Substitutions in a nanobody modelled against a Paenibacillus thermonuclease family protein

Target, the thermonuclease family protein: MRLILIDTPEMSPEEPFGPEASTFTRKLLQGKQVTLEFDQSERDRYGRLLAYAYIGEEMVNELLLEKGLARVAVFPPDVKYEERFRDVERKARAAGIGIWSLE

Starting binder, a 118-residue nanobody (VHH): EVQLQASGGGLVQPGGSLRLSCAASGIDVSEYDMSWYRQAPGKQREVVATIFPGGITFYQDSVEGRFTISRDMAKNTVYLQMNSLKPEDTAVYFCNAEDPYDPAIEYWGQGTQVTVSS

Backbone model:
């Protein structure tokens, strides 16, 4: 599964906050029921599901942006929440959170 | 040898507060994913809060807004400030250190009992 409209730091090759993003996501999702919302595309060219992921009403894509553990990444036509996600990213960046502490 | 010494548990009334401490030796708390876990009787151990080397924090939904994880680098100690305690917070609390790049490398402290009861 790939989370729509975000890009998390890589573990390999290692990028700053790659381990944090990986561990945060693991702890967030572990033992939880995940609900998926699709945009225009259901799968990428490699067959991975393209989704907005939820635990209850909490959107995982957005939470990672709030924590500075992801950047907005836009790939048309899957743009349903682009403005909302850019607003969240802007707030995290202004606060110097996560990835944005390196600026 | 890595040691994690947890303390600060006790009996408290609902709505009360406690601060747990985890004094570490053999590792630098600023270089590990430092967590508090808890285990209630008959339940699986669950993560409560984590503080990452870069200072980002994770909280379980049920404690967010009530609990605060922090660390004191000079004392090599991690804290869990627990406010607005509820009976469902009753559990044994454990300190954990996990290598950020290899989760199989981890260390556990002994538990400290927290009991929230009228």
């Amino acid at each position: 599964m790939r989370l729509i409209l975000i890009d998390t730091p890589e573990m390999s090759p290692e990028e700053p906050f790659g381990p944090e993003a990986s561990t945060f996501t693991r702890k967030l999702l572990q033992g939880k029921q995940v609900t998926l919302e699709f945009d225009q595309s259901e799968r990428d060219r490699y067959g991975r599901l393209l989704a907005y992921a939820y635990i209850g009403e909490e959107m995982v894509n957005e939470l990672l942006l709030e924590k500075g553990l992801a950047r907005v990444a836009v790939f048309p036509p899957d743009v349903k929440y682009e403005e909302r996600f850019r607003d969240v990213e802007r707030k995290a960046r202004a606060a110097g959170i996560g990835i944005w502490s390196l600026e | 040898e890595v040691q994690l010494q947890a303390s600060g548990g006790g009996l408290v009334q609902p709505g009360g507060s406690l601060r747990l401490s985890c004094a570490a030796s053999g590792i630098d708390v600023s270089e590990y994913d430092m967590s508090w876990y808890r285990q209630a009787p008959g339940k699986q151990r669950e993560v409560v809060a984590t503080i990452f080397p870069g200072g980002i924090t994770f909280y379980q939904d049920s404690v967010e807004g009530r609990f605060t994880i922090s660390r004191d680098m000079a004392k090599n100690t991690v804290y869990l400030q627990m406010n607005s305690l509820k009976p469902e917070d009753t559990a044994v609390y454990f300190c954990n250190a996990e290598d950020p790049y290899d989760p199989a490398i981890e260390y556990w402290g002994q538990g400290t009992q927290v009991t929230v009861s009228s």

The site spans the target's helical stretch from Pro19 to Lys27, nearby Glu14 and Phe17, and a patch including Lys67, Leu69 and Gly98. Numbering is sequential along each chain and follows no antibody scheme. All structures and binding changes here come from computation on predicted interfaces, not from measurement. Each variant is built on and compared with the reference, the best design so far.

Variant 1. Computed p.Phe58Ile/p.Pro100Thr/p.Tyr101Leu versus the reference: strongly negative for binding. In the reference, binder Phe58 in CDR2 packs against target Phe24, Lys27 and Leu28. In CDR3, Pro100 grazes target Pro19, while Tyr101 lies against Pro19 and hydrogen-bonds to Glu14. The variant has no reliable pose. Removing two aromatic rings and a hydroxyl could explain this, but the substitutions cannot be separated.

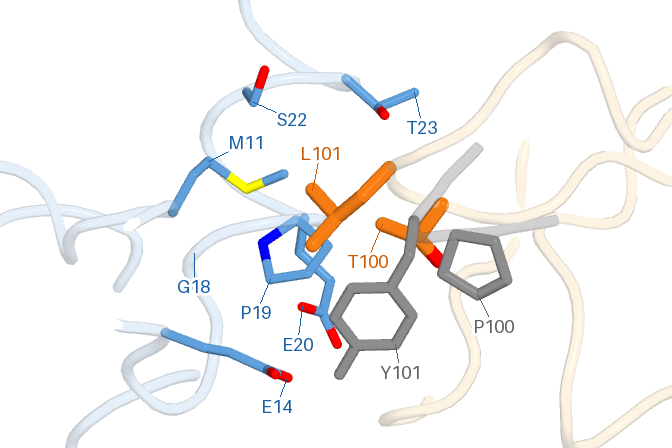
Substitutions p.Pro100Thr/p.Tyr101Leu overlaid on the reference pose near target Glu14 and Pro19, with old side chains gray, new ones orange and target residues blue. Only one of the repeated predictions is pictured each time, with dashes for its possible hydrogen bonds; only those that persist from model to model count as bonds in the text.

Variant 2. The predicted effect of p.Gly54Asn on target engagement is a large reduction. Binder Gly54 in CDR2 only brushes target Glu20, yet with asparagine the complex cannot be placed confidently. The loop may need glycine's backbone freedom, or may lack room for a side chain.

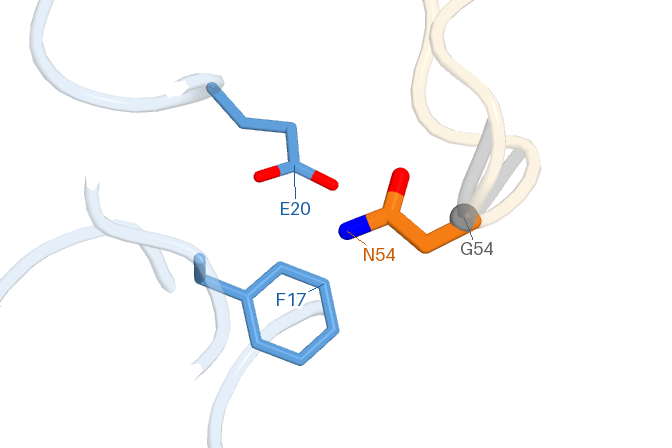
Substitution p.Gly54Asn overlaid on the reference pose beside target Phe17 and Glu20.

Variant 3. The modelled interaction made by p.Asp33Gln/p.Pro103Trp loses much of the reference's strength. Binder Asp33 in CDR1 and Pro103 in CDR3 lightly touch target Thr23 and Arg26, respectively. Both replacements are larger, and no dependable pose emerges. Crowding or a loosened CDR3 is possible, though such light contacts explain little.

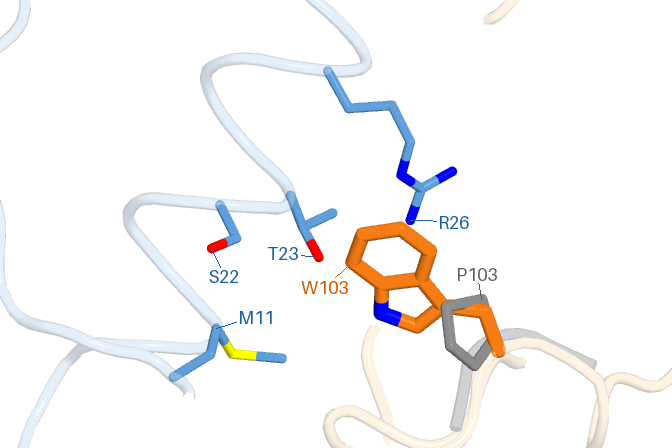
Substitution p.Pro103Trp near target Thr23 and Arg26.

Variant 4. In the model, p.Ser35Glu/p.Ile56Val/p.Thr57Ile is likely a setback. Binder Glu35 turns serine's hydrogen bond with target Lys27 into a salt bridge, and binder Tyr37 replaces Thr50 as another Lys27 partner. The binder's Gly54 backbone also bonds to target Glu20. However, the shorter Val56 keeps target Phe17 and Leu69 but loses Gly98, and position 57 loses its backbone bond to target Lys67. These losses apparently outweigh the gains.

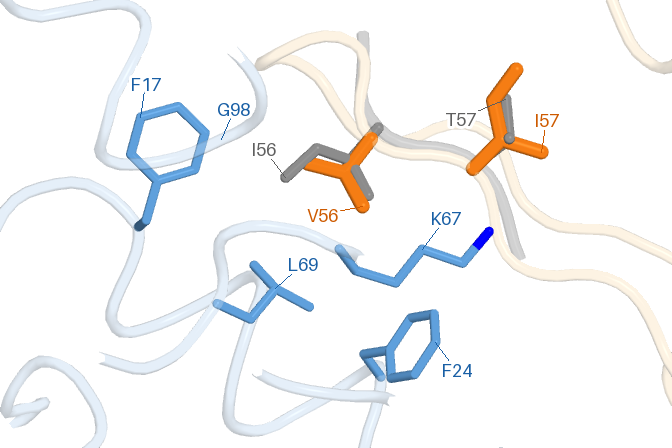
Substitutions p.Ile56Val/p.Thr57Ile with target Phe17, Phe24, Lys67, Leu69 and Gly98.

Variant 5. With p.Tyr32Leu/p.Phe58Leu/p.Asp99Asn in the binder, predicted binding goes down sharply. Binder Tyr32 and Asp99 have no steady target contact, so the only direct contact altered is the Phe58 ring against target Phe24, Lys27 and Leu28. No trustworthy pose remains, and the other two substitutions could contribute by reshaping their loops.

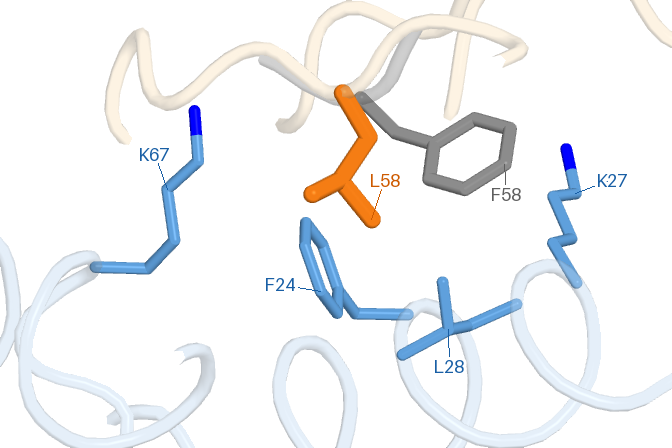
Substitution p.Phe58Leu overlaid on the reference pose near target Phe24, Lys27 and Leu28.

Variant 6. The pair p.Phe58Trp/p.Pro103Ser is predicted to be strongly unfavorable for binding. Tryptophan brings a larger ring to the space beside target Phe24, and serine removes the rigid proline near target Arg26. Either could unsettle the fit, and the pose is unresolved.

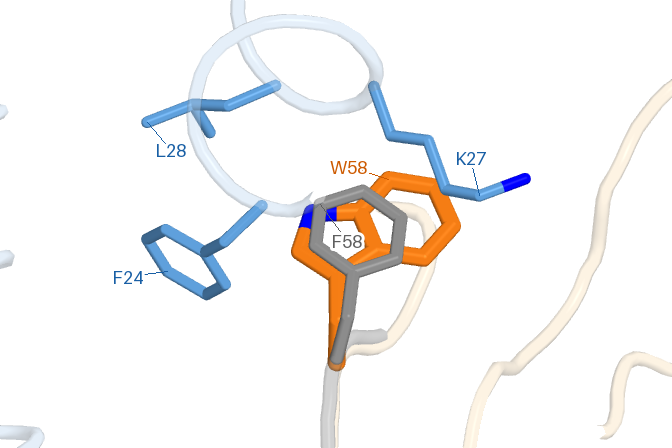
Substitution p.Phe58Trp beside target Phe24, Lys27 and Leu28.

Variant 7. Computed p.Gly54Leu/p.Phe58Leu versus the reference: strongly negative for binding, with no reliable pose. The binder again gives up its ring against target Phe24 and its glycine near target Glu20. Since replacing Gly54 alone is damaging in variant 2, this says little about Leu58.

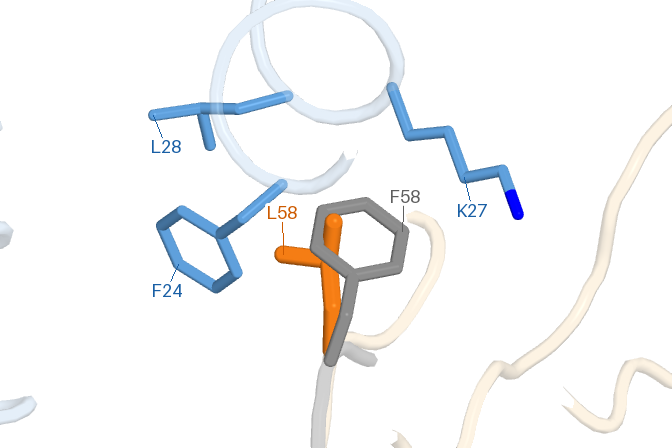
Substitution p.Phe58Leu with target Phe24, Lys27 and Leu28.

Variant 8. The predicted effect of p.Asp33Asn/p.Ile56Phe/p.Glu98Asp on target engagement is an improvement. Binder Asn33 hydrogen-bonds to target Thr23, which aspartate only grazes. Phe56 keeps target Phe17, Leu69 and Gly98 and adds Glu20, as suits a broader hydrophobic side chain. Binder Asp98 forms salt bridges with both target Arg26 and Lys27, where glutamate pairs only with Arg26.

Elsewhere, binder Tyr37 takes over from Thr50 at target Lys27, Tyr59 takes over from Thr57 at target Lys67, and Gln44 bonds to the target's Gly31 backbone. Binder Phe52 loses target Phe24. All three substitutions enter the reference, with no one of them isolated as the cause.

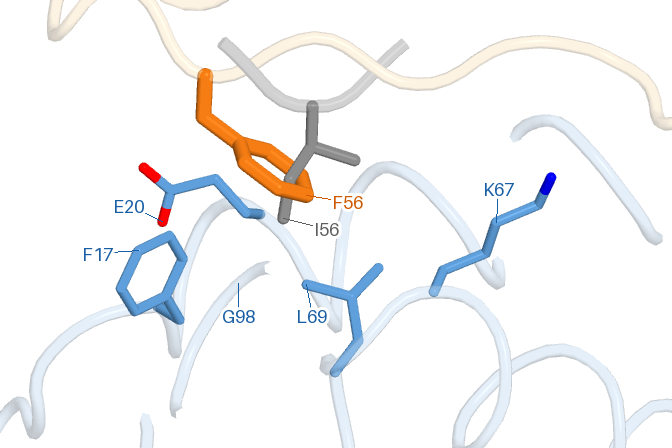
Substitution p.Ile56Phe among target Phe17, Glu20, Leu69 and Gly98.

Variant 9. The modelled interaction made by p.Thr57Ile/p.Ala104Ser gains strength over the reference. Neither binder position, in CDR2 and CDR3 respectively, holds a steady target contact before or after, so contacts do not explain the gain. Both substitutions are carried forward.

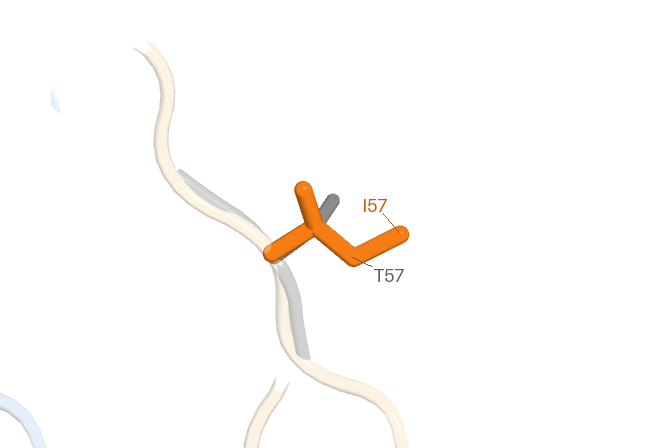
Substitution p.Thr57Ile, with no target residue close enough to draw.

Variant 10. In the model, p.Phe56Gln/p.Asn96Lys is likely a major setback, and the pose is uncertain. Glutamine puts a polar group where the binder's ring covers target Phe17 and Leu69. Binder Asn96 hydrogen-bonds to target Lys27, so lysine here could set two positive charges together.

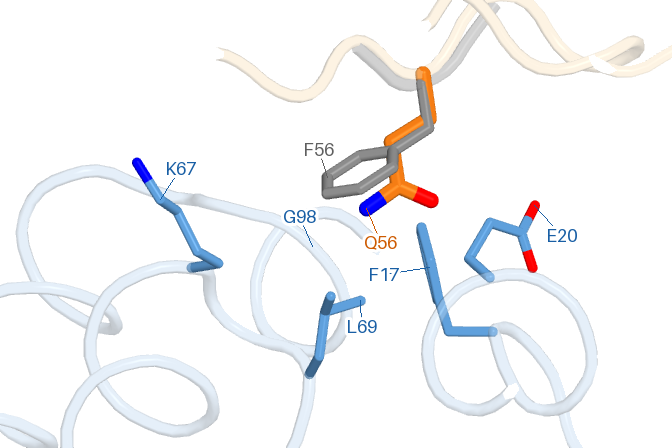
Substitution p.Phe56Gln overlaid on the reference pose near target Phe17, Glu20 and Leu69.

Variant 11. With p.Phe58Val in the binder, predicted binding goes up. By now binder Phe58 packs only against target Phe24, and valine preserves that contact, although binder Ser35 loses its hydrogen bond to target Lys27. A compact hydrophobic group may sit more easily in this pose. The earlier substitutions at 58 all have companions and a different background, so they do not show that a ring is required. Val58 joins the reference.

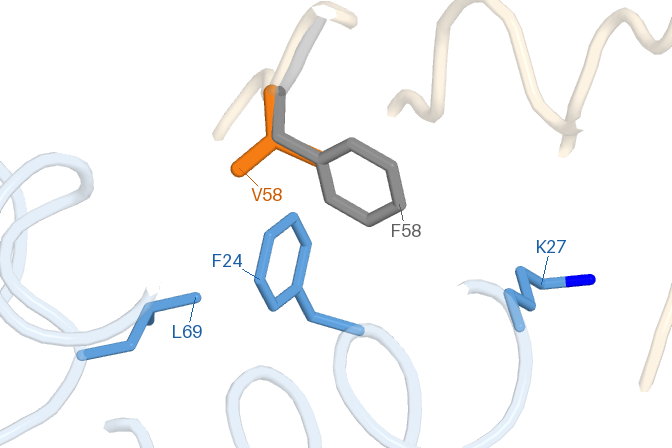
Substitution p.Phe58Val near target Phe24, Lys27 and Leu69.

Variant 12. The set p.Ser35Arg/p.Tyr59Glu/p.Pro103Gly is predicted to be strongly unfavorable for binding, and yields no credible pose. Binder Ser35 lies just within reach of target Lys27, where arginine would add bulk and like charge. The variant also replaces Tyr59, whose backbone bonds to target Lys67, and Pro103, which now rests against target Arg26.

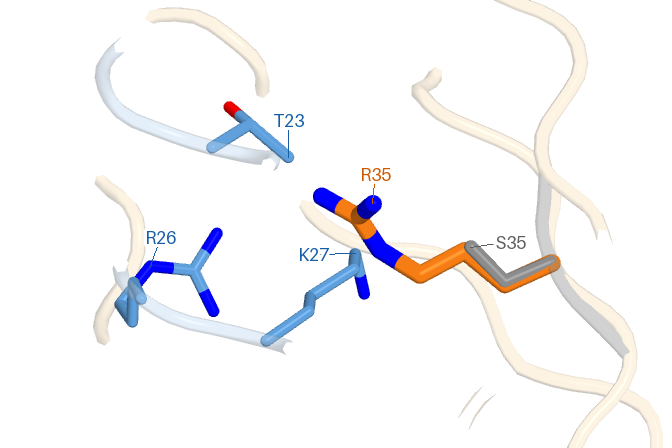
Substitution p.Ser35Arg overlaid on the reference pose near target Thr23, Arg26 and Lys27.

Variant 13. Computed p.Asp98Asn/p.Pro103Tyr versus the reference: strongly negative for binding. Asparagine keeps the size of binder Asp98 but lacks the charge that pairs with target Arg26 and Lys27, and tyrosine replaces the proline against Arg26. Either change might account for the lack of a settled pose.

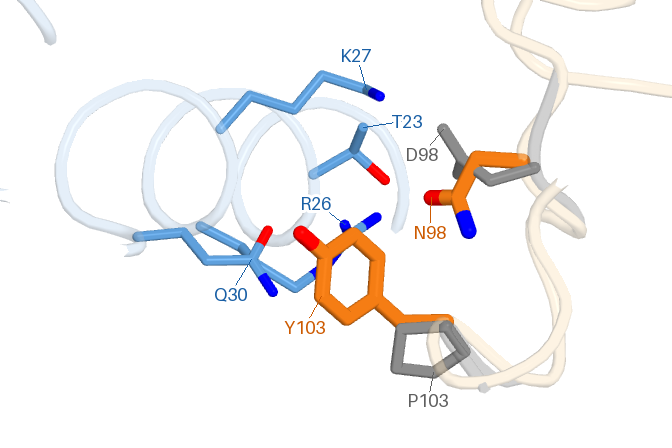
Substitutions p.Asp98Asn/p.Pro103Tyr overlaid on the reference pose near target Arg26 and Lys27.

Variant 14. The predicted effect of p.Thr50Phe/p.Phe56Glu on target engagement is a large reduction. Binder Phe50 packs against target Thr23, Phe24 and Lys27, where threonine only skims Lys27. Glu56, however, retains just target Phe17, and its charge probably suits neither the hydrophobic patch nor target Glu20. Despite new hydrogen bonds from binder Ser35 and Tyr37, the framework loses Tyr37's packing on target Lys27 and Arg45's backbone bond to target Lys32.

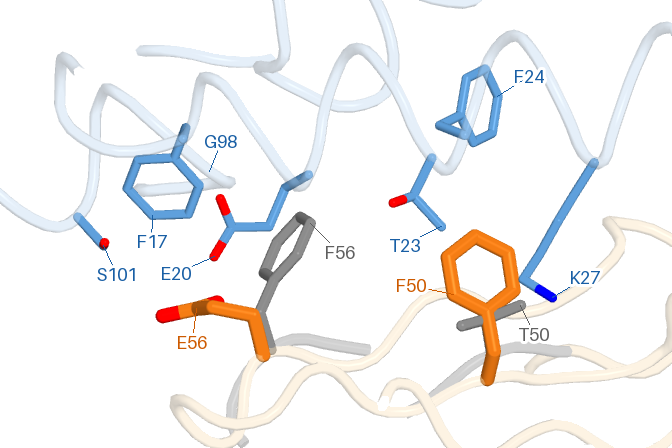
Substitutions p.Thr50Phe/p.Phe56Glu with target Phe17, Glu20, Thr23, Phe24 and Lys27.

Variant 15. The modelled interaction made by p.Asp98Glu/p.Pro103Arg loses much of the reference's strength. Binder Glu98 keeps both salt bridges, whereas Arg103 packs against target Arg26 and brings like charges close. Repulsion is a plausible cause, though it is not isolated. The same two framework contacts disappear as in variant 14.

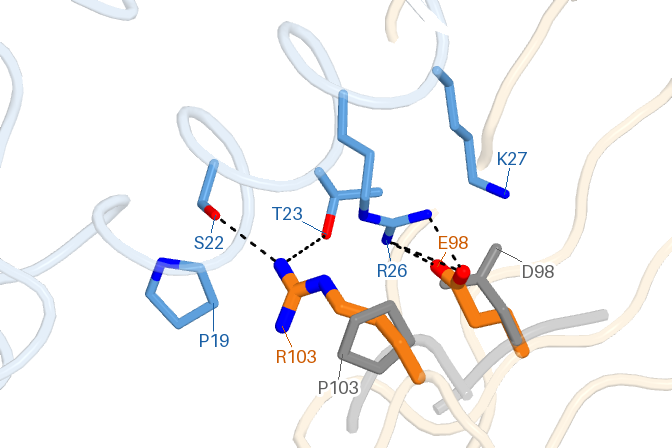
Substitutions p.Asp98Glu/p.Pro103Arg near target Arg26 and Lys27.

Variant 16. In the model, p.Ser35Ala/p.Asp98Phe/p.Tyr101Trp is likely a major setback, with no convincing pose. Binder Phe98 cannot form salt bridges with target Arg26 and Lys27, and Trp101 lacks the hydroxyl that tyrosine offers target Glu14. Alanine alters only a marginal contact with Lys27.

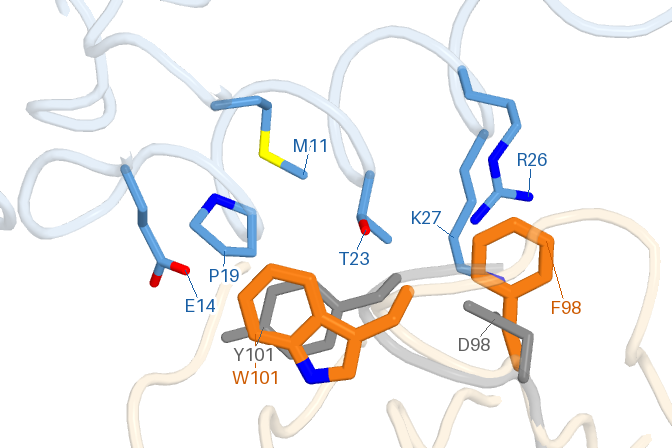
Substitutions p.Asp98Phe/p.Tyr101Trp overlaid on the reference pose near target Glu14, Pro19, Arg26 and Lys27.

Variant 17. With p.Phe56Leu/p.Tyr59Phe/p.Tyr101Ala in the binder, predicted binding goes down. Binder Leu56 keeps target Phe17 and Glu20 but loses Leu69 and Gly98, and Ala101 lets go of target Glu14 and Pro19. Phe59 retains the backbone bond to target Lys67, which needs no hydroxyl. Binder Ser35 regains its bond to target Lys27 while Asn33 loses target Thr23. Reduced packing probably drives the decline.

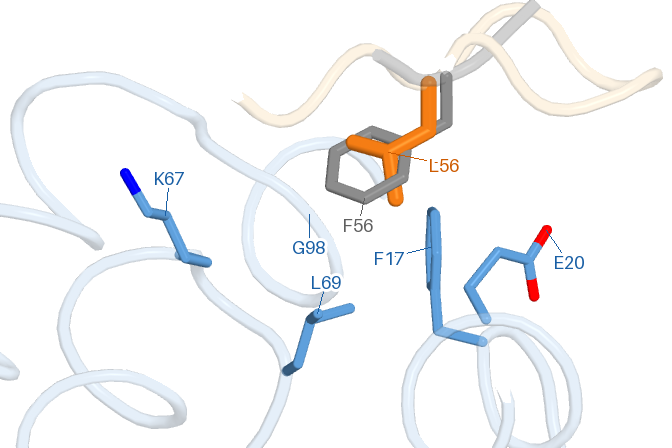
Substitution p.Phe56Leu with target Phe17, Glu20, Leu69 and Gly98.

Variant 18. The substitution p.Asn96Val is predicted to be roughly neutral for binding. Binder position 96 loses its hydrogen bond to target Lys27, while binder Glu106 gains a salt bridge with target Arg26, perhaps in compensation. The reference keeps Asn96.

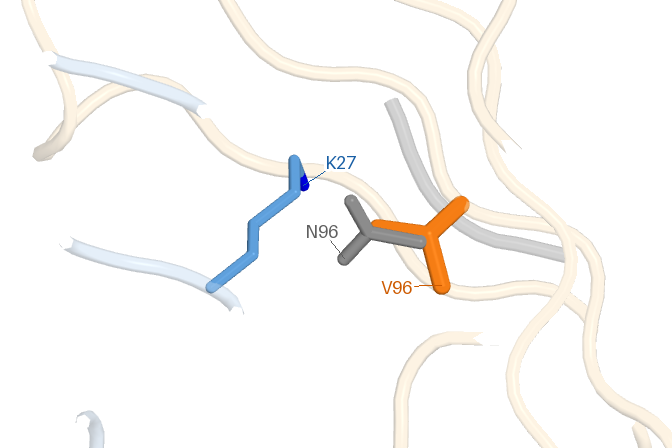
Substitution p.Asn96Val beside target Lys27.

The best design overall is variant 11, carrying p.Asp33Asn/p.Ile56Phe/p.Thr57Ile/p.Phe58Val/p.Glu98Asp/p.Ala104Ser. It is predicted to bind far better than the start, with a confidently modelled interface.

Final binder: EVQLQASGGGLVQPGGSLRLSCAASGIDVSEYNMSWYRQAPGKQREVVATIFPGGFIVYQDSVEGRFTISRDMAKNTVYLQMNSLKPEDTAVYFCNADDPYDPSIEYWGQGTQVTVSS

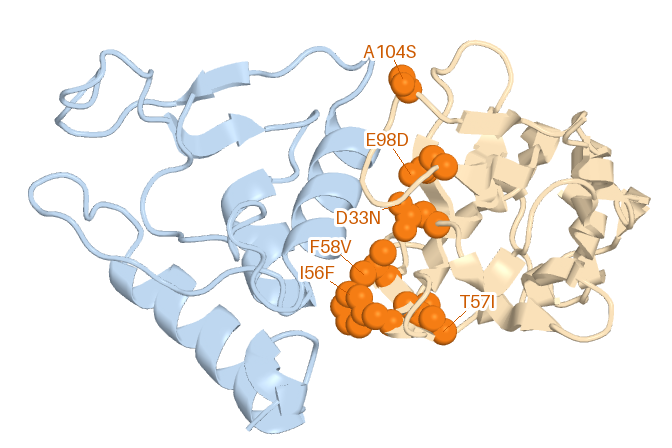
The whole final complex, with the target pale blue, the binder pale orange and side chains that differ from the start as orange spheres.

Most of the evidence comes from combined substitutions, so preferences at single positions are inferences. The predictions favor a binder with an aromatic ring at 56 covering target Phe17, Glu20, Leu69 and Gly98, and a compact valine at 58 against target Phe24. They favor an acid at 98 for target Arg26 and Lys27, asparagine at 33 for target Thr23, and tyrosine at 101 for target Glu14 and Pro19.

Binder Phe52 and Pro103 supply further packing along the helix. Framework Tyr37 and Val47 meet target Lys27, Gln44 and Arg45 hold the target's Gly31 and Lys32 loop, and Asp61 and Glu64 pair with target Lys67, although both lie near acidic Glu66. The hydrogen bond from binder Asn96 appears dispensable.

The predictions disfavor replacing binder Gly54 or Pro103, putting smaller or polar residues at 56, removing the charge at 98 or the tyrosine at 101, and placing positive side chains near target Arg26 and Lys27.